# Design review of a nanobody against a bacterial ArsR family regulator

The starting design was a 119-residue nanobody (VHH) that could not be placed with confidence on its target, a bacterial DNA-binding transcriptional regulator of the ArsR family. All structures and binding outcomes described here were computed, not measured.

Target sequence: MTGTDISIVFAALADPTRLALIETLSDGESRSIVVLSQNGSITRQAVTKHLSVLEQARLVERERVGRESRFRLHPAPLVDARAYLATVSSQWDDALQRLRRFVED

Starting nanobody: EVQLLESGGGEVQPGGSLRLSCAASGFDFSRYYMSWYRQAPGKQREWVSHITTSGFTLYAESVKGRFTISRDNAKNTLYLQMSSLRAEDTAVYYCARRHSLFLLAESVWGQGTLVTVKP

Here is the predicted structure of the unmutated complex.
Amino acid sequence: MTGTDISIVFAALADPTRLALIETLSDGESRSIVVLSQNGSITRQAVTKHLSVLEQARLVERERVGRESRFRLHPAPLVDARAYLATVSSQWDDALQRLRRFVED
Amino acid sequence: EVQLLESGGGEVQPGGSLRLSCAASGFDFSRYYMSWYRQAPGKQREWVSHITTSGFTLYAESVKGRFTISRDNAKNTLYLQMSSLRAEDTAVYYCARRHSLFLLAESVWGQGTLVTVKP
Repeated sequence: MTGTDISIVFAALADPTRLALIETLSDGESRSIVVLSQNGSITRQAVTKHLSVLEQARLVERERVGRESRFRLHPAPLVDARAYLATVSSQWDDALQRLRRFVED
Repeated sequence: EVQLLESGGGEVQPGGSLRLSCAASGFDFSRYYMSWYRQAPGKQREWVSHITTSGFTLYAESVKGRFTISRDNAKNTLYLQMSSLRAEDTAVYYCARRHSLFLLAESVWGQGTLVTVKP
């Protein structure tokens, strides 16, 4: 997994609508665009475009059930993003510890 | 311990209404997405409705416009208002705290409450 892959994940997450779609799918159920568009604040066309962005980041998987496409959350990129943030946080803690020792003489 | 306890099931005629409740205990209810499922005799359990922590709601197509999910975080209670009931709505209804990928929490199921819509 490279930094390029993780930046694609973070770019896909940087949108309120896409975050809401991820939350909706977070229970592991697959759902159709019709169901995902129920709340009416955005069009089916807009939901389709957002799902395409999430699919490109591998955050959702498309499956065909009869004549409809359904989408399910794929959690591996979120696990990777969490791990990346944990690494950065750990490096920051190390830097703060070195600074503390410096100022304490 | 984590517990979900459904109530409000019963017999109703077609076109009637029922309100199901699910009392939650043993966890921080306000931090979890909640769902209703149902299982008719001889069929697999199927998803009915879902509500997020922010109050965003979803419904299976078969119940959209007839059922309303809601939550009261102060009372740790999930609700399902069912109207325009049909014979095919006859099932045991389950409250669920589903597997949450963000919280890595296990799914928890209630015991179920039976809803019977007379033919």

Residues are numbered sequentially along each chain, not by an antibody scheme. Each candidate was made by mutating the current lead, the best nanobody up to that point, and was compared with it.

1. The first candidate carried L104R in CDR3, where the uncertain starting pose left the leucine with no identifiable partners. The mutation seemed to diminish predicted affinity and was dropped. The arginine variant could not be placed reliably either, so no contact explained the cost of exchanging a hydrophobic side chain for a positive one.

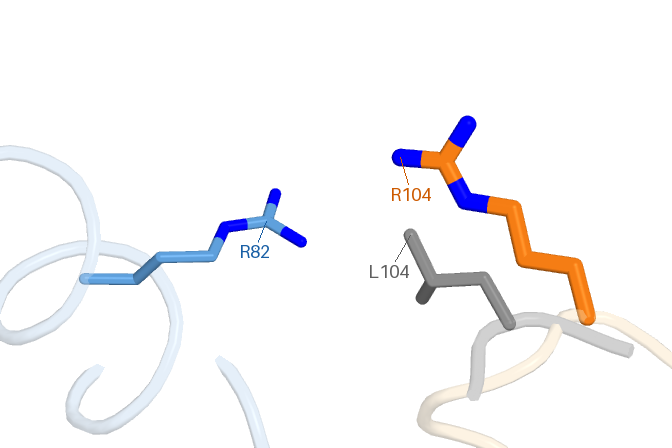
L104R is shown near target R82, with the old side chain in gray, the new one in orange and the target residue in blue. In every panel, a dashed line is a polar contact in that particular model; a bond that most other predictions lack is treated as absent in the text.

2. F102I replaced an aromatic CDR3 residue, its contacts also unknown, with a smaller, branched hydrophobic one. The predicted change in binding was essentially nil, and the current lead stayed. The pose remained unresolved, but the result suggested that the ring was dispensable in this background.

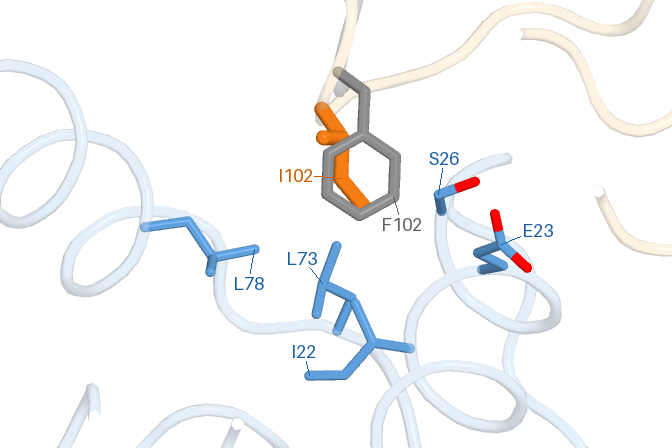
F102I is shown with target I22, E23, S26, L73 and L78.

3. F56A and Y59H together altered two CDR2 aromatics with no established partners, cutting one to a methyl group and turning the other into an imidazole. For predicted binding, the pair was harmful and was not kept. No dependable pose emerged, and the loss could not be assigned to either mutation alone.

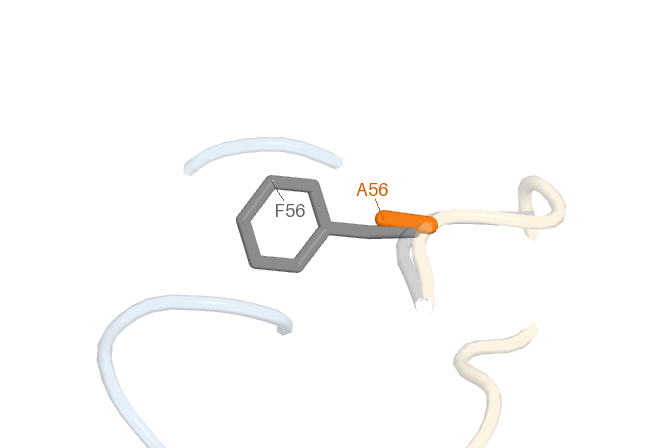
F56A is shown with the old binder laid onto the new pose and no target residue close enough to draw.

4. L101Y put a phenol ring in place of a CDR3 leucine whose contacts were undefined. Set against the current lead, the variant was indistinguishable in predicted binding and was not adopted. Its placement was still uncertain, though the position appeared to tolerate a larger side chain.

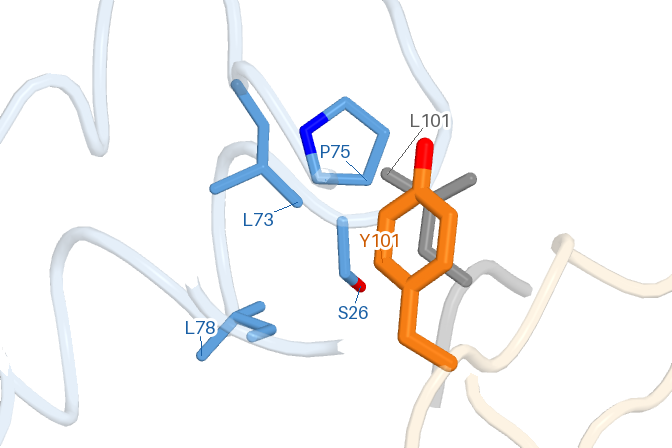
L101Y is shown with target S26, L73, P75 and L78.

5. F56T exchanged the CDR2 phenylalanine, still without known partners, for a small polar residue. The mutation compromised predicted affinity and was discarded. There was no reliable pose to interpret, but this single change suggested that bulk or hydrophobicity mattered at position 56.

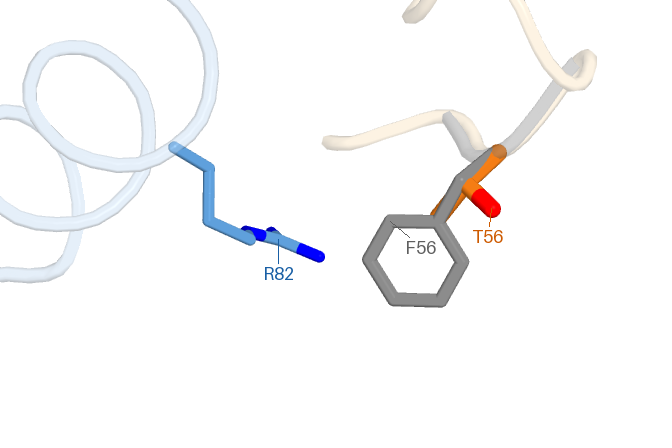
F56T is shown near target R82, with the old binder superimposed on the new pose.

6. L58Y introduced a larger, aromatic side chain at a CDR2 leucine with no assigned contacts. It seemed to weaken modelled binding, so the leucine stayed. The ring may have been a poorer fit, although the complex was too uncertain to show why.

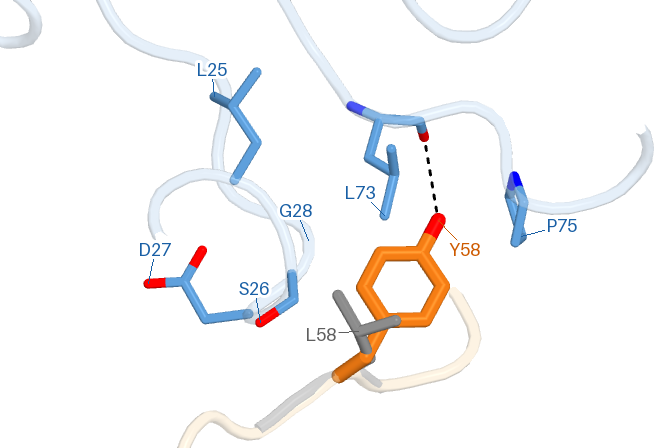
L58Y is shown with target L25, S26, D27, G28, L73 and P75, with the old binder laid onto the new pose.

7. H50M and L58H removed a polar ring from one CDR2 position and introduced it at another; neither original residue had defined partners. The computed change in binding was a decrease, and both were dropped. This candidate also lacked a settled pose, and the two effects could not be separated.

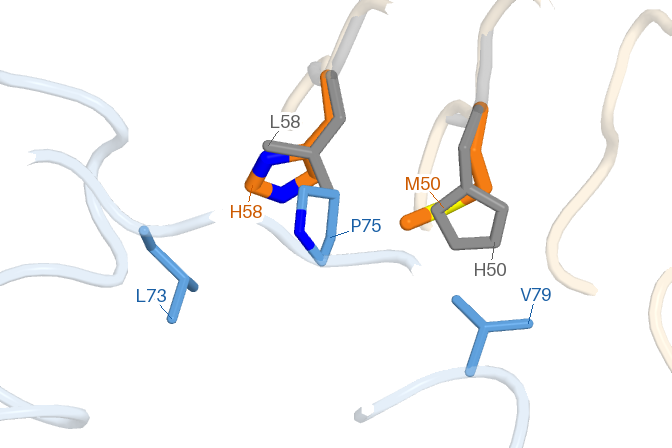
H50M and L58H are shown with target L73, P75 and V79, with the old binder overlaid on the new pose.

8. H50Y changed the same histidine alone, its contacts still unknown, to a larger aromatic residue. For binding to the target, this was predicted to be harmful, and the histidine was retained. Its size or hydrogen-bonding pattern may have mattered, but no trustworthy pose was available to check.

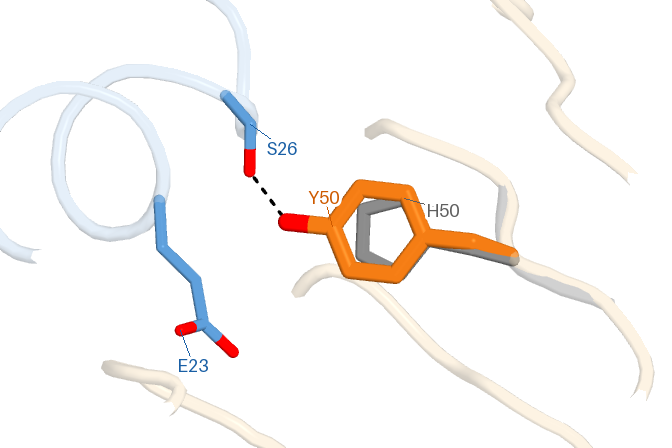
H50Y is shown with target E23 and S26, with the old binder laid onto the new pose.

9. L58P in CDR2 and L101F in CDR3 replaced two leucines with unresolved contacts. Compared with the current lead, the variant had inferior predicted binding and was set aside. It could not be positioned with confidence. Proline may have disturbed the local backbone, but neither mutation was tested alone.

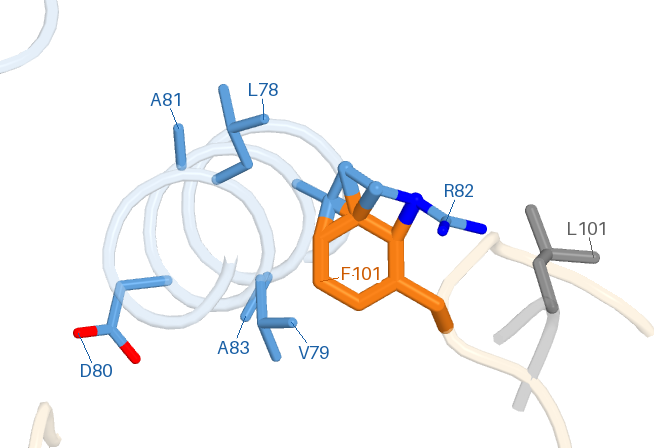
L101F is shown with target residues L78 through A83, with the old binder superimposed on the new pose.

10. Y33A trimmed a CDR1 tyrosine with no known partners to a methyl group. The mutation boosted predicted affinity, and this candidate became the current lead. The nanobody could now be placed, with A33 just grazing target E23 and S26. Since alanine contributed so little contact, the likely benefit was the removal of a ring that had obstructed close approach.

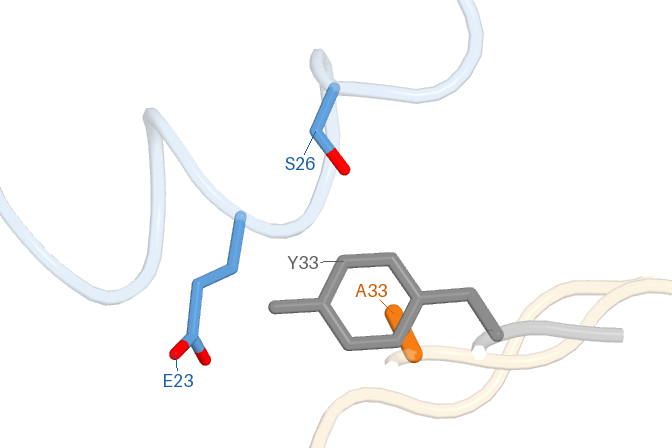
Y33A is shown with target E23 and S26.

11. F56W enlarged the CDR2 ring that, in the current lead, rested against target N39. It seemed to enhance predicted affinity and was carried forward with Y33A. W56 kept that contact and also reached target A20, L21, T24 and I42, while binder H50 gained a hydrogen bond to target D27. The broader indole probably covered this largely nonpolar patch more fully, consistent with the earlier losses in candidates carrying threonine or alanine here.

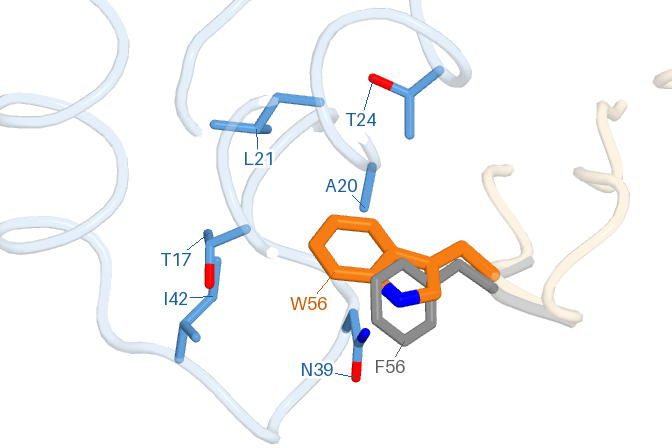
F56W is shown with target T17, A20, L21, T24, N39 and I42.

12. R98F replaced a CDR3 arginine that lay against target D27 and hydrogen-bonded to its backbone. Computed binding showed no real change, and the arginine stayed. F98 sat against target S26 and D27. Elsewhere, binder Y37 gained a hydrogen bond to target D27 as binder H50 lost its own, and binder F102 picked up target L13 and A81. These gains may have offset the lost polar contacts.

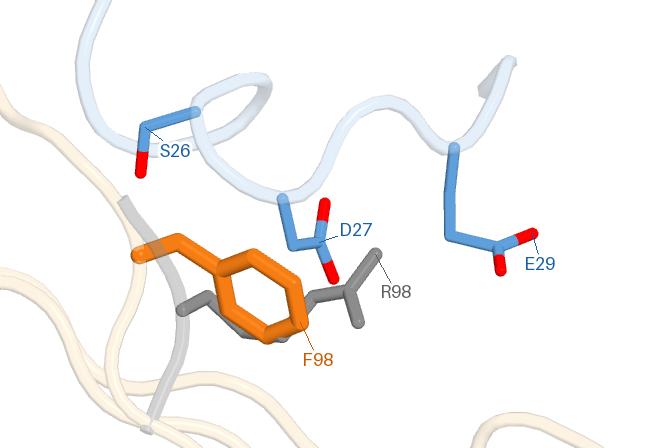
R98F is shown with target S26, D27 and E29.

13. L101I and F102D changed neighbouring CDR3 residues: the leucine only brushed target I22, while the phenylalanine leaned on target L78. For predicted binding, the pair was beneficial, and both joined the current lead. I101 made no consistent target contact, and D102 only just reached target R82. An acidic side chain near that arginine might have been electrostatically favorable, but such sparse contacts did not explain the gain, and neither mutation could be credited alone.

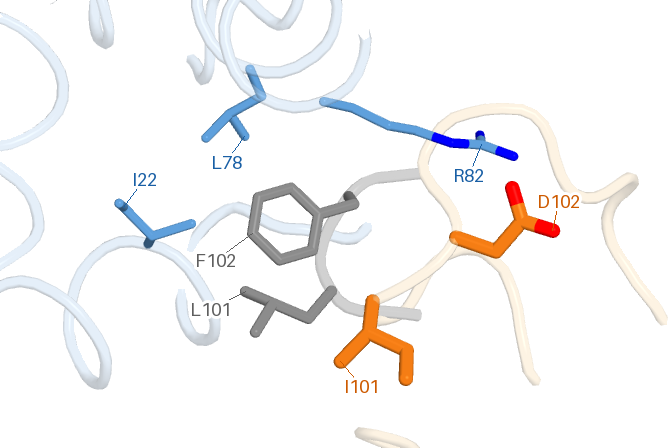
L101I and F102D are shown with target I22, L78 and R82.

14. L58I moved the branch point of a CDR2 side chain nestled against target T24, V35 and L36. Set against the current lead, the variant was about equal in modelled binding and was not taken forward. I58 contacted target R31 and V35, and binder Y37 gained a hydrogen bond to target D27. An aliphatic residue of the same size could apparently trade one set of contacts for another.

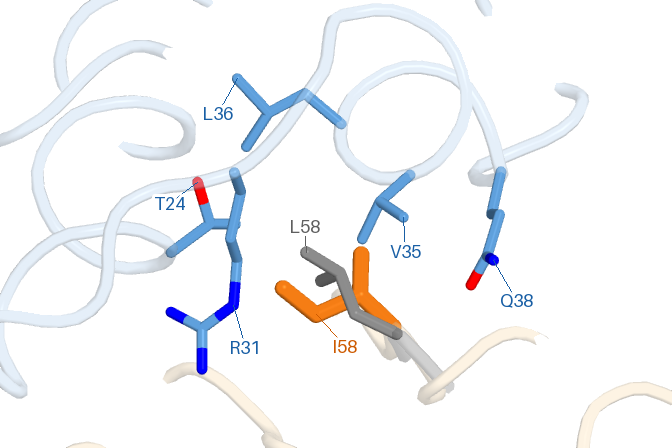
L58I is shown with target T24, R31, V35, L36 and Q38.

15. W56R put a flexible, charged side chain in place of the indole spanning target A20, L21, T24, N39 and I42. The mutation severely compromised predicted affinity and was rejected. Of those partners, R56 kept only N39. Binder S35 lost its hydrogen bond to target D27, and binder H50 lost both its bond to the target E23 backbone and its contact with target T24. Arginine probably suited the nonpolar patch poorly, and the wider losses suggested that tryptophan had held neighbouring contacts in place.

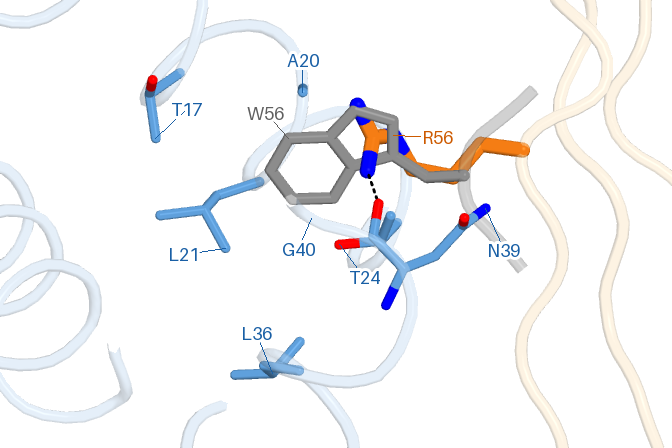
W56R is shown with target T17, A20, L21, T24, L36, N39 and G40.

16. L58Q placed a polar amide where leucine met target T24, V35 and L36. It seemed to reduce predicted affinity, and the current lead stood. Q58 still touched target T24 and V35 but no longer L36, and binder W56 lost contact with target T24. Together with the tolerated isoleucine and the poorer candidates carrying tyrosine, histidine or proline, this pointed to a preference for a medium-sized, branched aliphatic side chain.

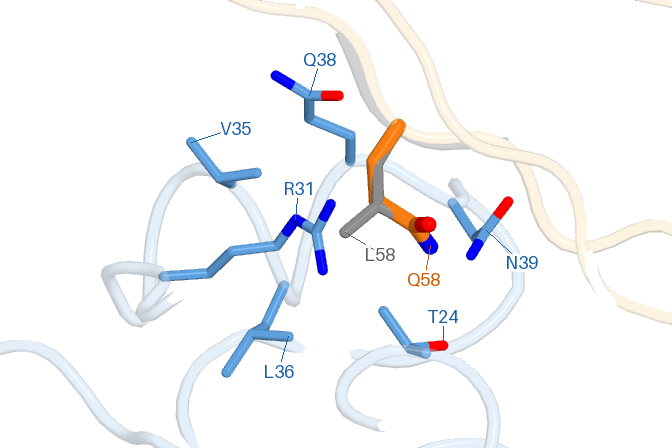
L58Q is shown with target T24, R31, V35, L36, Q38 and N39.

The best design overall was candidate 13, carrying Y33A, F56W, L101I and F102D. Its predicted binding was far better than that of the starting design, and its interface was modelled with moderate confidence.

Final nanobody: EVQLLESGGGEVQPGGSLRLSCAASGFDFSRYAMSWYRQAPGKQREWVSHITTSGWTLYAESVKGRFTISRDNAKNTLYLQMSSLRAEDTAVYYCARRHSIDLLAESVWGQGTLVTVKP

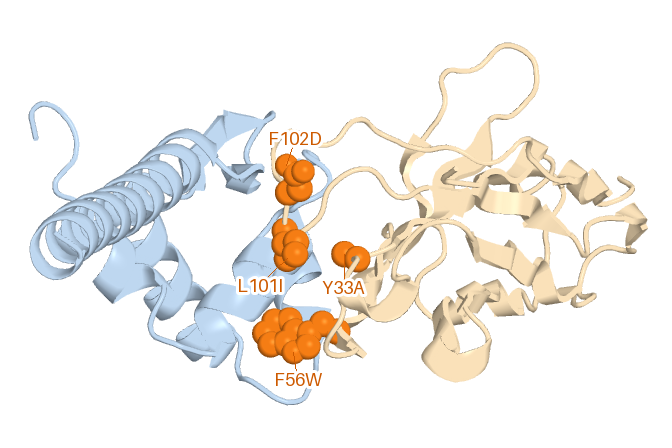
The whole final complex is shown with the target in pale blue, the binder in pale orange and the side chains that differ from the start as orange spheres.

On this target, the predictions favored hydrophobic packing from CDR2 beside a network of polar contacts. The packing called for a large aromatic at binder position 56, with tryptophan covering target A20, L21, T24, N39 and I42, and for leucine or isoleucine at position 58, against target V35. Alanine was preferred to tyrosine at binder position 33. In CDR3, I101 and D102 were favored as a pair despite making little contact.

The polar network centred on the target's acidic residues. Binder T53 and H50 hydrogen-bonded to target E23, the histidine to its backbone. Binder S35 and R98 bonded to target D27, the arginine to its backbone, and target E29 took a hydrogen bond from binder Y37 and a salt bridge from R98. Further contacts came from binder W47 on target R31 and V35, binder K64 and the Y59 backbone at target Q38, and binder L103 on target P75. Most of these positions were never varied, and position 98 tolerated phenylalanine, so their individual importance remained uncertain.

The predictions argued most strongly against arginine at binder position 56. They also disfavored a small residue there, glutamine or tyrosine at 58 and, at least in the starting background, tyrosine at 50 and arginine at 104.